The target was adenosine deaminase from Gammaproteobacteria.

Target sequence: MNPLIKALPKVELHIHIEGTLEPDLMFSLAKRNKISLPYKNRDELKAAYQFTNLQSFLNLYYAGTNVLQTEEDFYDLTWSYIEKIHPQNVRHTELFFDPQTHTSRDIPIGVVIQGIHQALIQAQKQYHISSS

Starting antibody Fv, numbered sequentially along each chain: VH: QVQLQQSDAELVKPGASVKISCKASGYDILYSEMHWVKQKPEQGLEWIGYIYPYNDNTKYNEKFKGKATLTADKSSSTAYMQLNSLTSEDSAVYFCKMSGHRYWGQGTTLTVSS VL: DIVMTQSQKFMSTSLGNRVSVTCKASQNILYFLAWFQQKPGQSPKTLIYSSKTRPSGVPDRFTGSGSGTDFTLTINNVQSEDLAEYFCQQYAETPRTFGGGTKLEIK

Computed backbone of the complex, before any changes:
């Protein structure tokens, strides 16, 4: 990567926060919440992230959203994304989430919003990353 | 602004039960995990478990299953921890805290003595 | 269970110095680590969470670093009110676990 390009301020648009969940975090949250994943270990999960069709993507997406249970989980999801984009010099991000994916699992919408919002507040404060 | 107020120190006899309260103000307890921590000088800090008051879901450290029972009263924004079959090993300071790393109660000292 | 090890139980320093308190996890906990300060007779106070995030009201002379298994709390320009015990805690999985603590003293 050209060092000048890495230094340029960037904007990231149309990010669904649930889709930012990476293998190590997904496995950690599953263990933290004692939720079974349809993958035997971290290596199998990481291999599944190399999906080649829509169905395998959707399987990962829903396995990932299933591990998100508490305000702390949504904070940690969002903060993991912030920590990823900060070194890339992203200064603004547009974040979305899917309310029904969580409310259909009996997760109150207030839990989801509070977790995400607290992480975004901290991102502005600590890294000057704005969001919408 | 958020405050966690715990019930007063307790002096109890072996074999008894005690119920320690933790009342939250300045925030809606319904949507936050309430954690409980035990502290003895020689053993440091131990995580007991949490309750999620929205749906009463609990997670316990296996070491405290059967010893501790976590409950919450949503209408009064109060979480409770009941400790059963008390022995001298249960003498400690017990803390509640909201969201694993943010707010701590002032602590409740439990003394189990004949 | 994840074992959190603070290899130094006691540390001594002089006012104004820089000190580092270390904490090692028995397995990868990403950055799900918090640091707490506890003075005698008081409840713990959160200094750092998410490995390096400082809550409002915590002086900027406290910094956290590390990820994975090796973590450090650094106290710059040590003040008299920093004399306390410091604990790390992982919240990557259940049960949450604490380090054994490091007591900081001034010579």
């Amino acid at each position: 990567m050209n060092p000048l390009i890495k230094a340029l301020p960037k904007v990231e648009l149309h990010i669904h926060i649930e889709g930012t969940l990476e293998p190590d975090l997904m496995f950690s949250l599953a263990k933290r919440n004692k939720i079974s994943l349809p993958y035997k270990n971290r290596d199998e999960l990481k291999a599944a992230y190399q999906f080649t069709n829509l169905q395998s993507f959707l399987n990962l997406y829903y396995a990932g959203t299933n591990v998100l249970q508490t305000e702390e989980d949504f904070y940690d999801l969002t903060w993991s994304y912030i920590e990823k984009i900060h070194p890339q010099n992203v200064r603004h991000t547009e974040l979305f989430f899917d309310p029904q994916t969580h409310t259909s699992r009996d997760i109150p919408i207030g839990v989801v919003i509070q977790g995400i919002h607290q992480a975004l507040i901290q991102a502005q404060k600590q890294y000057h990353i704005s969001s919408s | 602004q958020v405050q966690l107020q715990q019930s007063d120190a307790e002096l109890v006899k072996p074999g008894a039960s005690v119920k320690i309260s933790c009342k939250a103000s300045g925030y809606d307890i319904l949507y936050s995990e309430m954690h409980w921590v035990k502290q003895k000088p020689e053993q440091g800090l131990e995580w007991i478990g949490y309750i999620y008051p929205y749906n009463d879901n609990t997670k316990y450290n296996e070491k405290f299953k059967g010893k501790a029972t976590l409950t919450a009263d949503k209408s009064s924004s109060t979480a409770y921890m009941q400790l059963n079959s008390l022995t001298s090993e249960d003498s400690a300071v017990y803390f509640c805290k909201m969201s694993g790393h943010r707010y701590w109660g002032q602590g409740t000292t439990l003394t189990v003595s004949s | 269970d994840i074992v959190m090890t603070q290899s130094q139980k006691f540390m001594s320093t002089s006012l104004g110095n820089r000190v580092s308190v270390t904490c090692k996890a028995s397995q990868n906990i990403l950055y799900f680590l918090a640091w707490f300060q506890q003075k005698p007779g008081q409840s713990p106070k959160t200094l750092i969470y998410s490995s390096k995030t400082r809550p409002s009201g915590v002086p900027d002379r406290f910094t956290g670093s590390g990820s994975g298994t090796d973590f450090t709390l650094t106290i710059n320009n040590v003040q008299s009110e920093d004399l306390a015990e410091y604990f790390c805690q992982q919240y990557a999985e259940t049960p949450r676990t604490f380090g054994g603590g490091t007591k900081l003293e001034i010579k």

All structures and outcomes here were predicted by computer, and no binding was measured.

## Trial 1: Light-chain 92 and 93

The light-chain substitutions A to V at position 92 and E to N at position 93 scored far below the parent sequence, meaning the best design so far. In CDR-L3, A92 had grazed target S28 and R32, while E93 lay against target K31. The variant had no reliable binding pose, so added bulk or lost negative charge beside these basic residues could only be suspected.

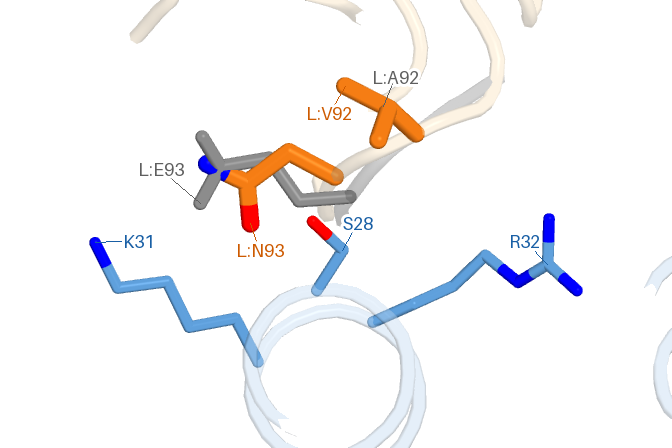
Light-chain A to V at position 92 and E to N at position 93 near target S28, K31 and R32, with old side chains gray, new ones orange and target residues blue. Here and below, any dashes link polar atoms that lie close in one sampled model; a bond that most other predictions lack is treated as absent in the text.

## Trial 2: Light-chain 50 and 93

Light-chain S to G at position 50, with E to Q at position 93, also scored far below the parent sequence and could not be placed with confidence. S50 had only brushed target Y75 and W79. Glutamine preserved the size of glutamate but not its charge, which may have mattered beside target K31, although neither substitution was isolated.

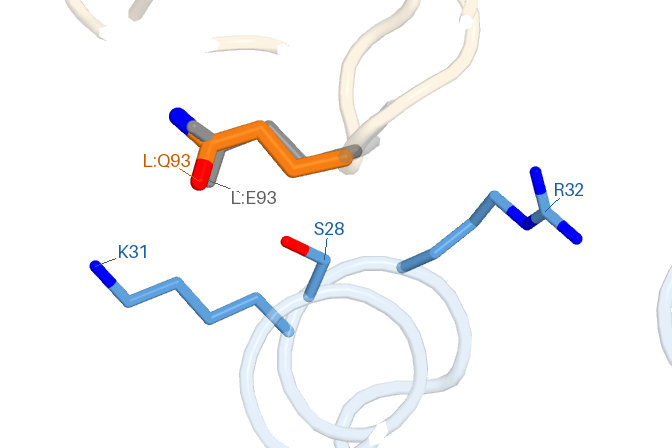
Light-chain E to Q at position 93, with target S28, K31 and R32.

## Trial 3: CDR-H1 and CDR-L2

Heavy-chain Y to S at position 27 and Y to G at position 31, with light-chain S to L at position 50, scored far below the parent sequence. Of the original residues, only heavy-chain Y31 had made substantial contact, against target V111. Removing its ring plausibly cost hydrophobic packing, but no dependable pose emerged to show this.

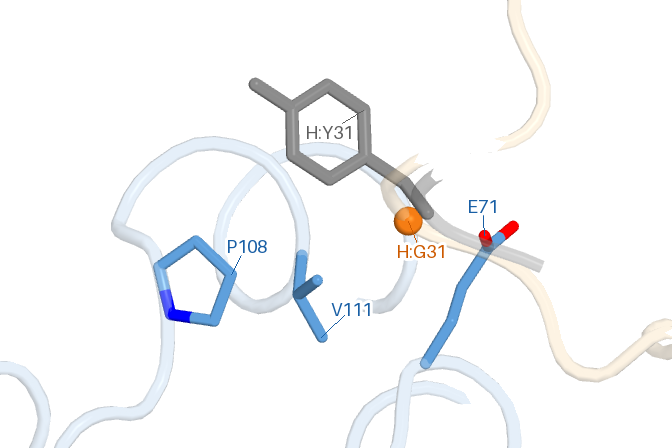
Heavy-chain Y to G at position 31, with target E71, P108 and V111.

## Trial 4: Light-chain 53

A single light-chain substitution, T to H at position 53, scored far below the parent sequence. This CDR-L2 threonine had rested on target Q122 and hydrogen-bonded to target Q126. The variant's pose was uncertain, but the result suggested that a small hydroxyl-bearing side chain suited this helix surface better than an imidazole ring.

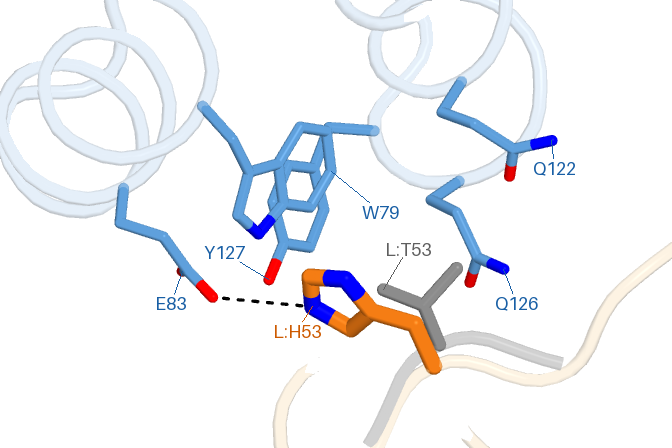
Light-chain T to H at position 53, with target W79, E83, Q122, Q126 and Y127.

## Trial 5: Heavy-chain 32 and 33

Heavy-chain S to E at position 32 and E to D at position 33 together scored far below the parent sequence, with no convincing pose. S32 had hydrogen-bonded to target E71, and E33 to target T70, uncomfortably near target E72. A further carboxylate facing this acidic patch probably added repulsion.

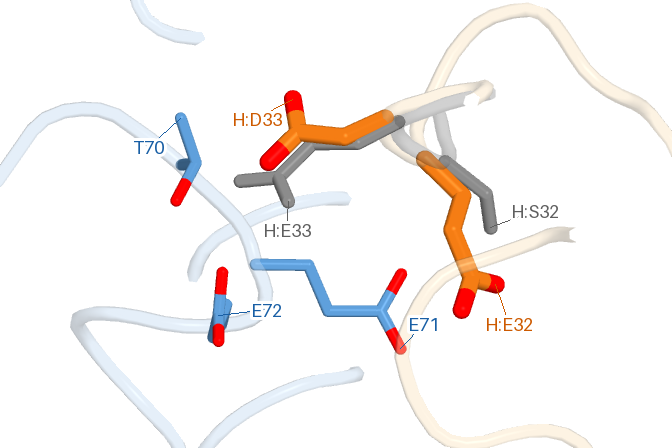
Heavy-chain S to E at position 32 and E to D at position 33, with target T70, E71 and E72.

## Trial 6: Light-chain 31

Light-chain Y to F at position 31 scored above the parent sequence and was carried forward. The CDR-L1 ring still packed against target W79 and S80, but its hydrogen bonds to target S80 disappeared, implying that the hydroxyl was dispensable. Elsewhere, heavy-chain Y27 gained a hydrogen bond to target E71, while light-chain K52 lost its links to target E83 and Y127. These contacts did not clearly explain the gain.

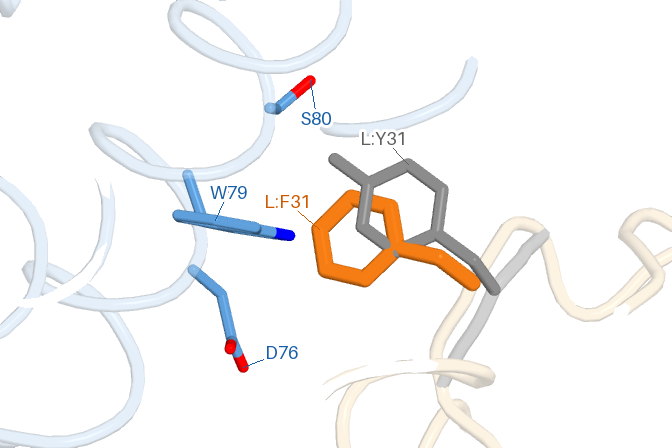
Light-chain Y to F at position 31, with target D76, W79 and S80.

## Trial 7: CDR-H2 and CDR-L2

Heavy-chain Y to N at position 54 and K to H at position 59, with light-chain S to Q at position 50, scored below the parent sequence. Heavy-chain N54 retained contact with target P108 and bonded to the target D106 backbone, while heavy-chain H59 kept target K34 but lost target N33. Light-chain Q50 bonded to target D76 and packed on target W79. However, heavy-chain positions 31 to 33 lost contacts with target P108, E71 and T70, perhaps outweighing these additions.

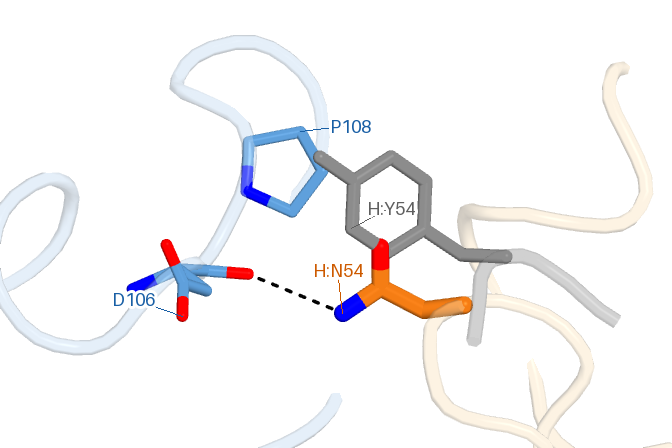
Heavy-chain Y to N at position 54, with target D106 and P108.

## Trial 8: Light-chain 52

With light-chain K to H at position 52, the design scored below the parent sequence. Histidine hydrogen-bonded to target E83 and Q126, where lysine had made little contact, but heavy-chain S32 lost its bond to target E71. New local bonds therefore did not guarantee a better interface overall.

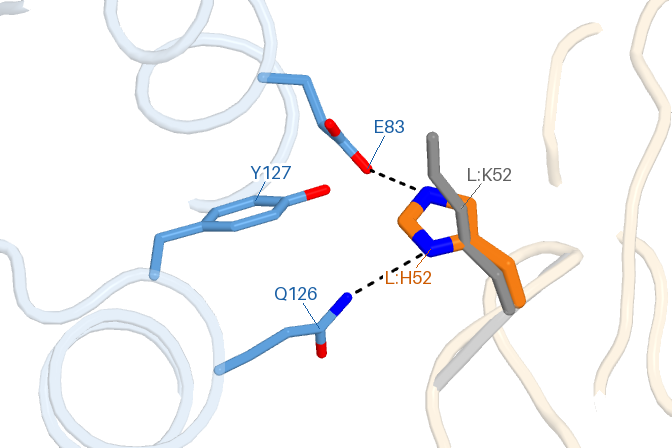
Light-chain K to H at position 52, with target E83, Q126 and Y127.

## Trial 9: CDR-H3, CDR-L2 and CDR-L3

Heavy-chain H to R at position 101, with light-chain T to D at position 53 and E to H at position 93, scored far below the parent sequence and left the pose unresolved. Heavy-chain H101 had hydrogen-bonded to target E72 and light-chain T53 to target Q126, while light-chain E93 had formed a salt bridge with target K31. Disturbing any of these could have been responsible.

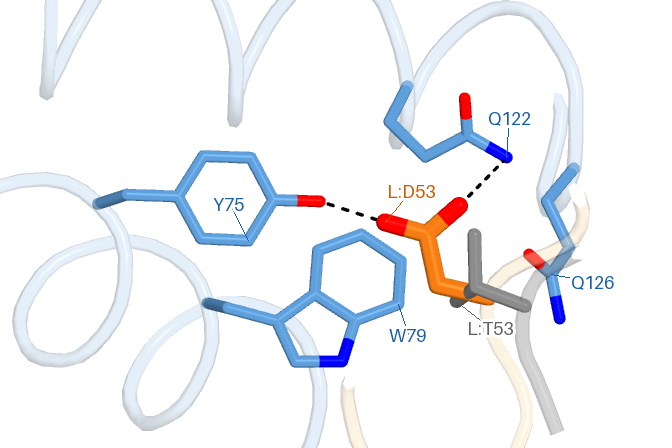
Light-chain T to D at position 53, with target Y75, W79, Q122 and Q126.

## Trial 10: Heavy-chain 31, 33 and 52

Three heavy-chain substitutions, Y to D at position 31, E to L at position 33 and Y to L at position 52, scored below the parent sequence. L33 packed against target T70 and E72 without charge repulsion, and L52 moved from target T70 to V111. D31, however, touched target G110 instead of P108 and V111, and heavy-chain Y27 and S32 lost their bonds to target E71. Exchanging a ring for a carboxylate on a nonpolar patch was one plausible cost.

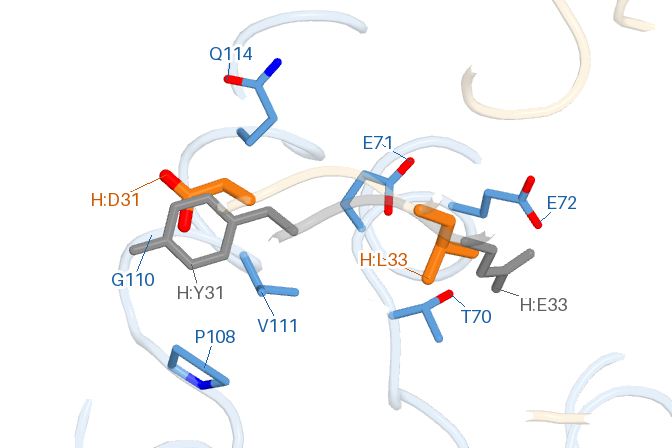
Heavy-chain Y to D at position 31 and E to L at position 33, with target T70, E71, E72, P108 and V111.

## Trial 11: Heavy-chain 32 and 33

Heavy-chain S to T at position 32, paired with E to L at position 33, scored above the parent sequence, and both were retained. T32 made no stable target contact, and L33 kept the packing on target T70 without the hydrogen bond. Heavy-chain S99 gained a bond to target E72, though several contacts elsewhere lapsed. Removing a negative charge beside target E72 was a likely benefit, but the two contributions could not be separated.

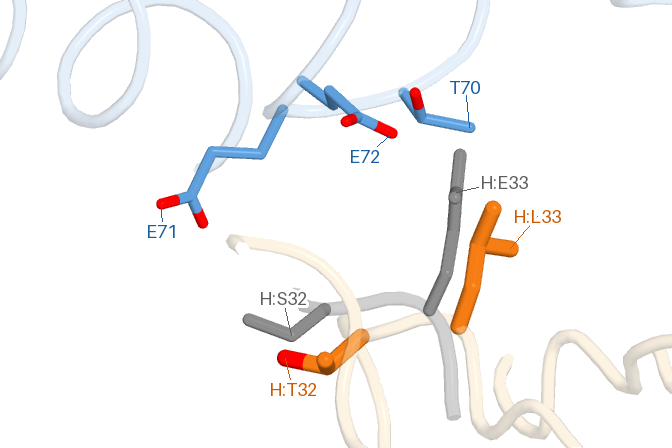
Heavy-chain S to T at position 32 and E to L at position 33, with target T70, E71 and E72.

## Trial 12: Heavy-chain 100

Heavy-chain G to Y at position 100 scored below the parent sequence. Where glycine had skimmed target E72, tyrosine packed against it and hydrogen-bonded to target D76. Its CDR-H3 neighbours S99 and H101 both lost their bonds to target E72, suggesting that the ring displaced them.

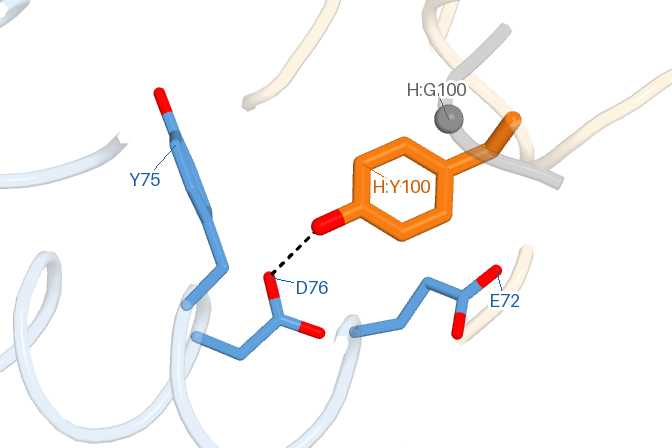
Heavy-chain G to Y at position 100, with target E72, Y75 and D76.

## Trial 13: CDR-H1, CDR-H2 and CDR-L2

Heavy-chain Y to F at position 27 and Y to R at position 52, with light-chain K to V at position 52, scored far below the parent sequence. No trustworthy pose was found. All three original residues had made only glancing contacts, which left the size of the drop unexplained.

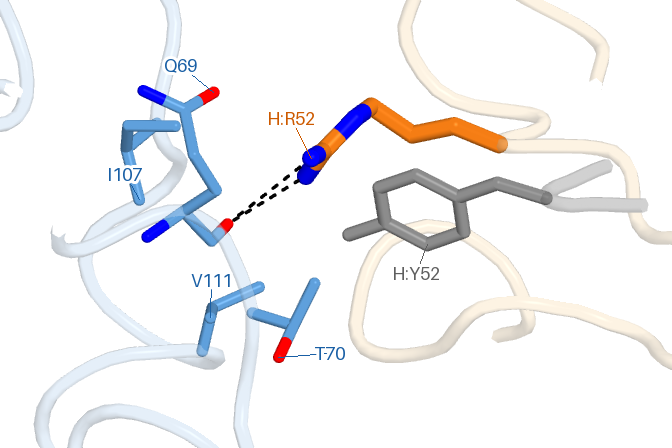
Heavy-chain Y to R at position 52, with target Q69, T70, I107 and V111.

## Trial 14: Heavy-chain 52

On its own, heavy-chain Y to L at position 52 scored below the parent sequence. Tyrosine had brushed target Q69, T70 and V111, whereas leucine only just reached V111. Contacts appeared at target G110, Q114 and E72, but heavy-chain Y54, K59 and H101 lost theirs with target D106, K34 and E72, respectively. The exchange was apparently unfavorable in this background.

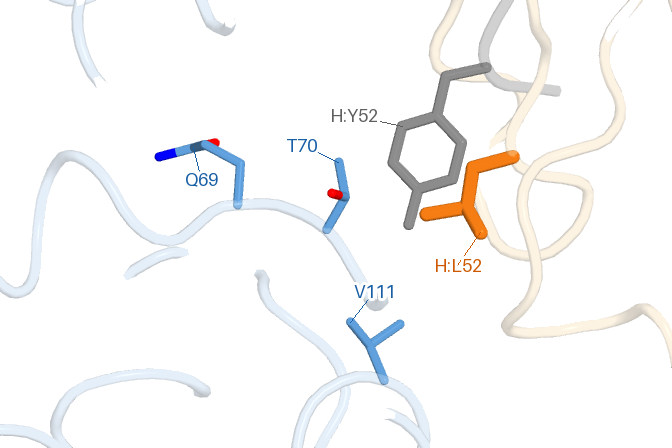
Heavy-chain Y to L at position 52, with target Q69, T70 and V111.

## Trial 15: Heavy-chain 59 and light-chain 49

Heavy-chain K to R at position 59 and light-chain Y to M at position 49 scored far below the parent sequence. Heavy-chain R59 traded packing on target K34 for a bond to the target N33 backbone. In the light-chain framework, M49 still packed against target Y75 but lost tyrosine's hydrogen bond. That loss may have contributed, as may the broken bonds from heavy-chain S99 and H101 to target E72.

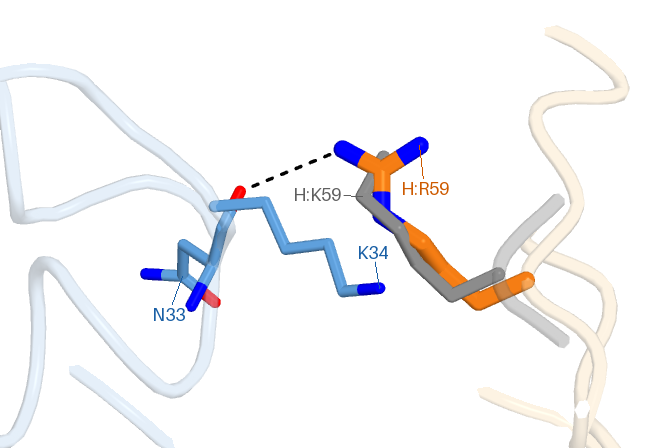
Heavy-chain K to R at position 59, with target N33 and K34.

## Trial 16: CDR-H2, CDR-L1 and CDR-L3

Heavy-chain Y to L at position 52, with light-chain F to L at position 32 and E to D at position 93, scored above the parent sequence, and all three were kept. Heavy-chain L52 now packed against target V111. Light-chain L32 kept target D76 but released L25, and light-chain D93 preserved a carboxylate beside target K31. Heavy-chain Y27 and T32 gained bonds to target Q114, while the three contacts lost in trial 14 were lost again. Since heavy-chain L52 alone had scored lower, the gain seemed to depend on one or both light-chain substitutions.

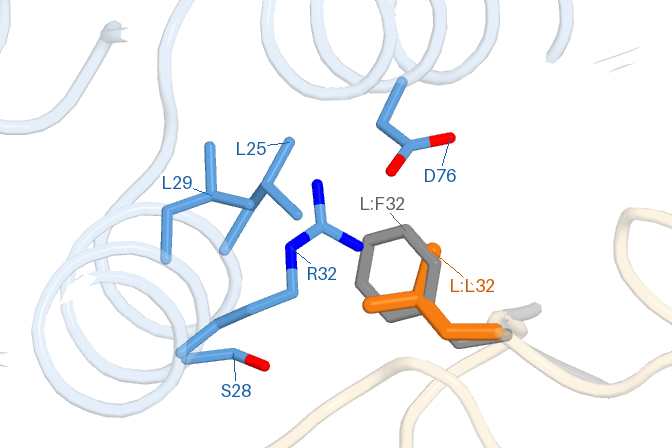
Light-chain F to L at position 32, with target L25, S28, L29, R32 and D76.

## What the predictions favored

The best design combined the substitutions from trials 6, 11 and 16. It scored far above the starting design, with a confidently predicted interface.

Final sequence: VH: QVQLQQSDAELVKPGASVKISCKASGYDILYTLMHWVKQKPEQGLEWIGYILPYNDNTKYNEKFKGKATLTADKSSSTAYMQLNSLTSEDSAVYFCKMSGHRYWGQGTTLTVSS VL: DIVMTQSQKFMSTSLGNRVSVTCKASQNILFLLAWFQQKPGQSPKTLIYSSKTRPSGVPDRFTGSGSGTDFTLTINNVQSEDLAEYFCQQYADTPRTFGGGTKLEIK

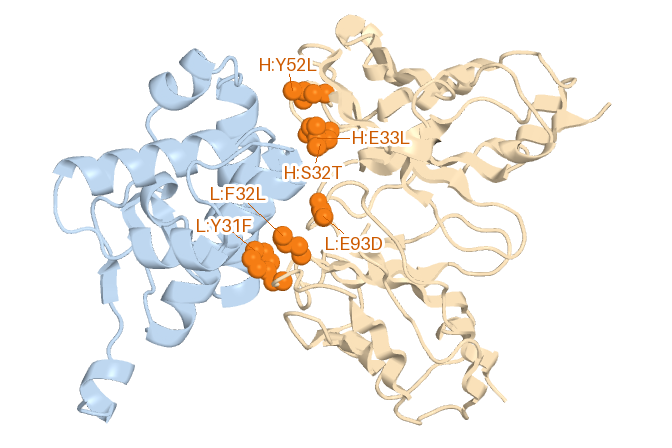
The final complex, with the target pale blue, the binder pale orange and side chains that differ from the start shown as orange spheres.

On the heavy chain, the predictions favored aromatic Y31 and Y54 over the target's P108 to V111 patch, joined by L52 only in combination. The acidic surface around target E71 and E72 suited uncharged residues at heavy-chain 32 and 33, hydrogen-bonding heavy-chain H35 and S99, and a salt bridge from light-chain R96.

On the light chain, they favored nonpolar L30, F31 and L32 against target D24, L25, D76, W79 and S80, with Y49 at target Y75 and a small T53 at target Q122. An acid at light-chain 93 appeared to suit target K31, although neutral replacements were tried only alongside other substitutions.

The predictions argued against added negative charge near target E71 and E72, removal of the heavy-chain Y31 ring, bulky rings at light-chain 53 or heavy-chain 100, and new hydrogen bonds gained at the expense of existing contacts.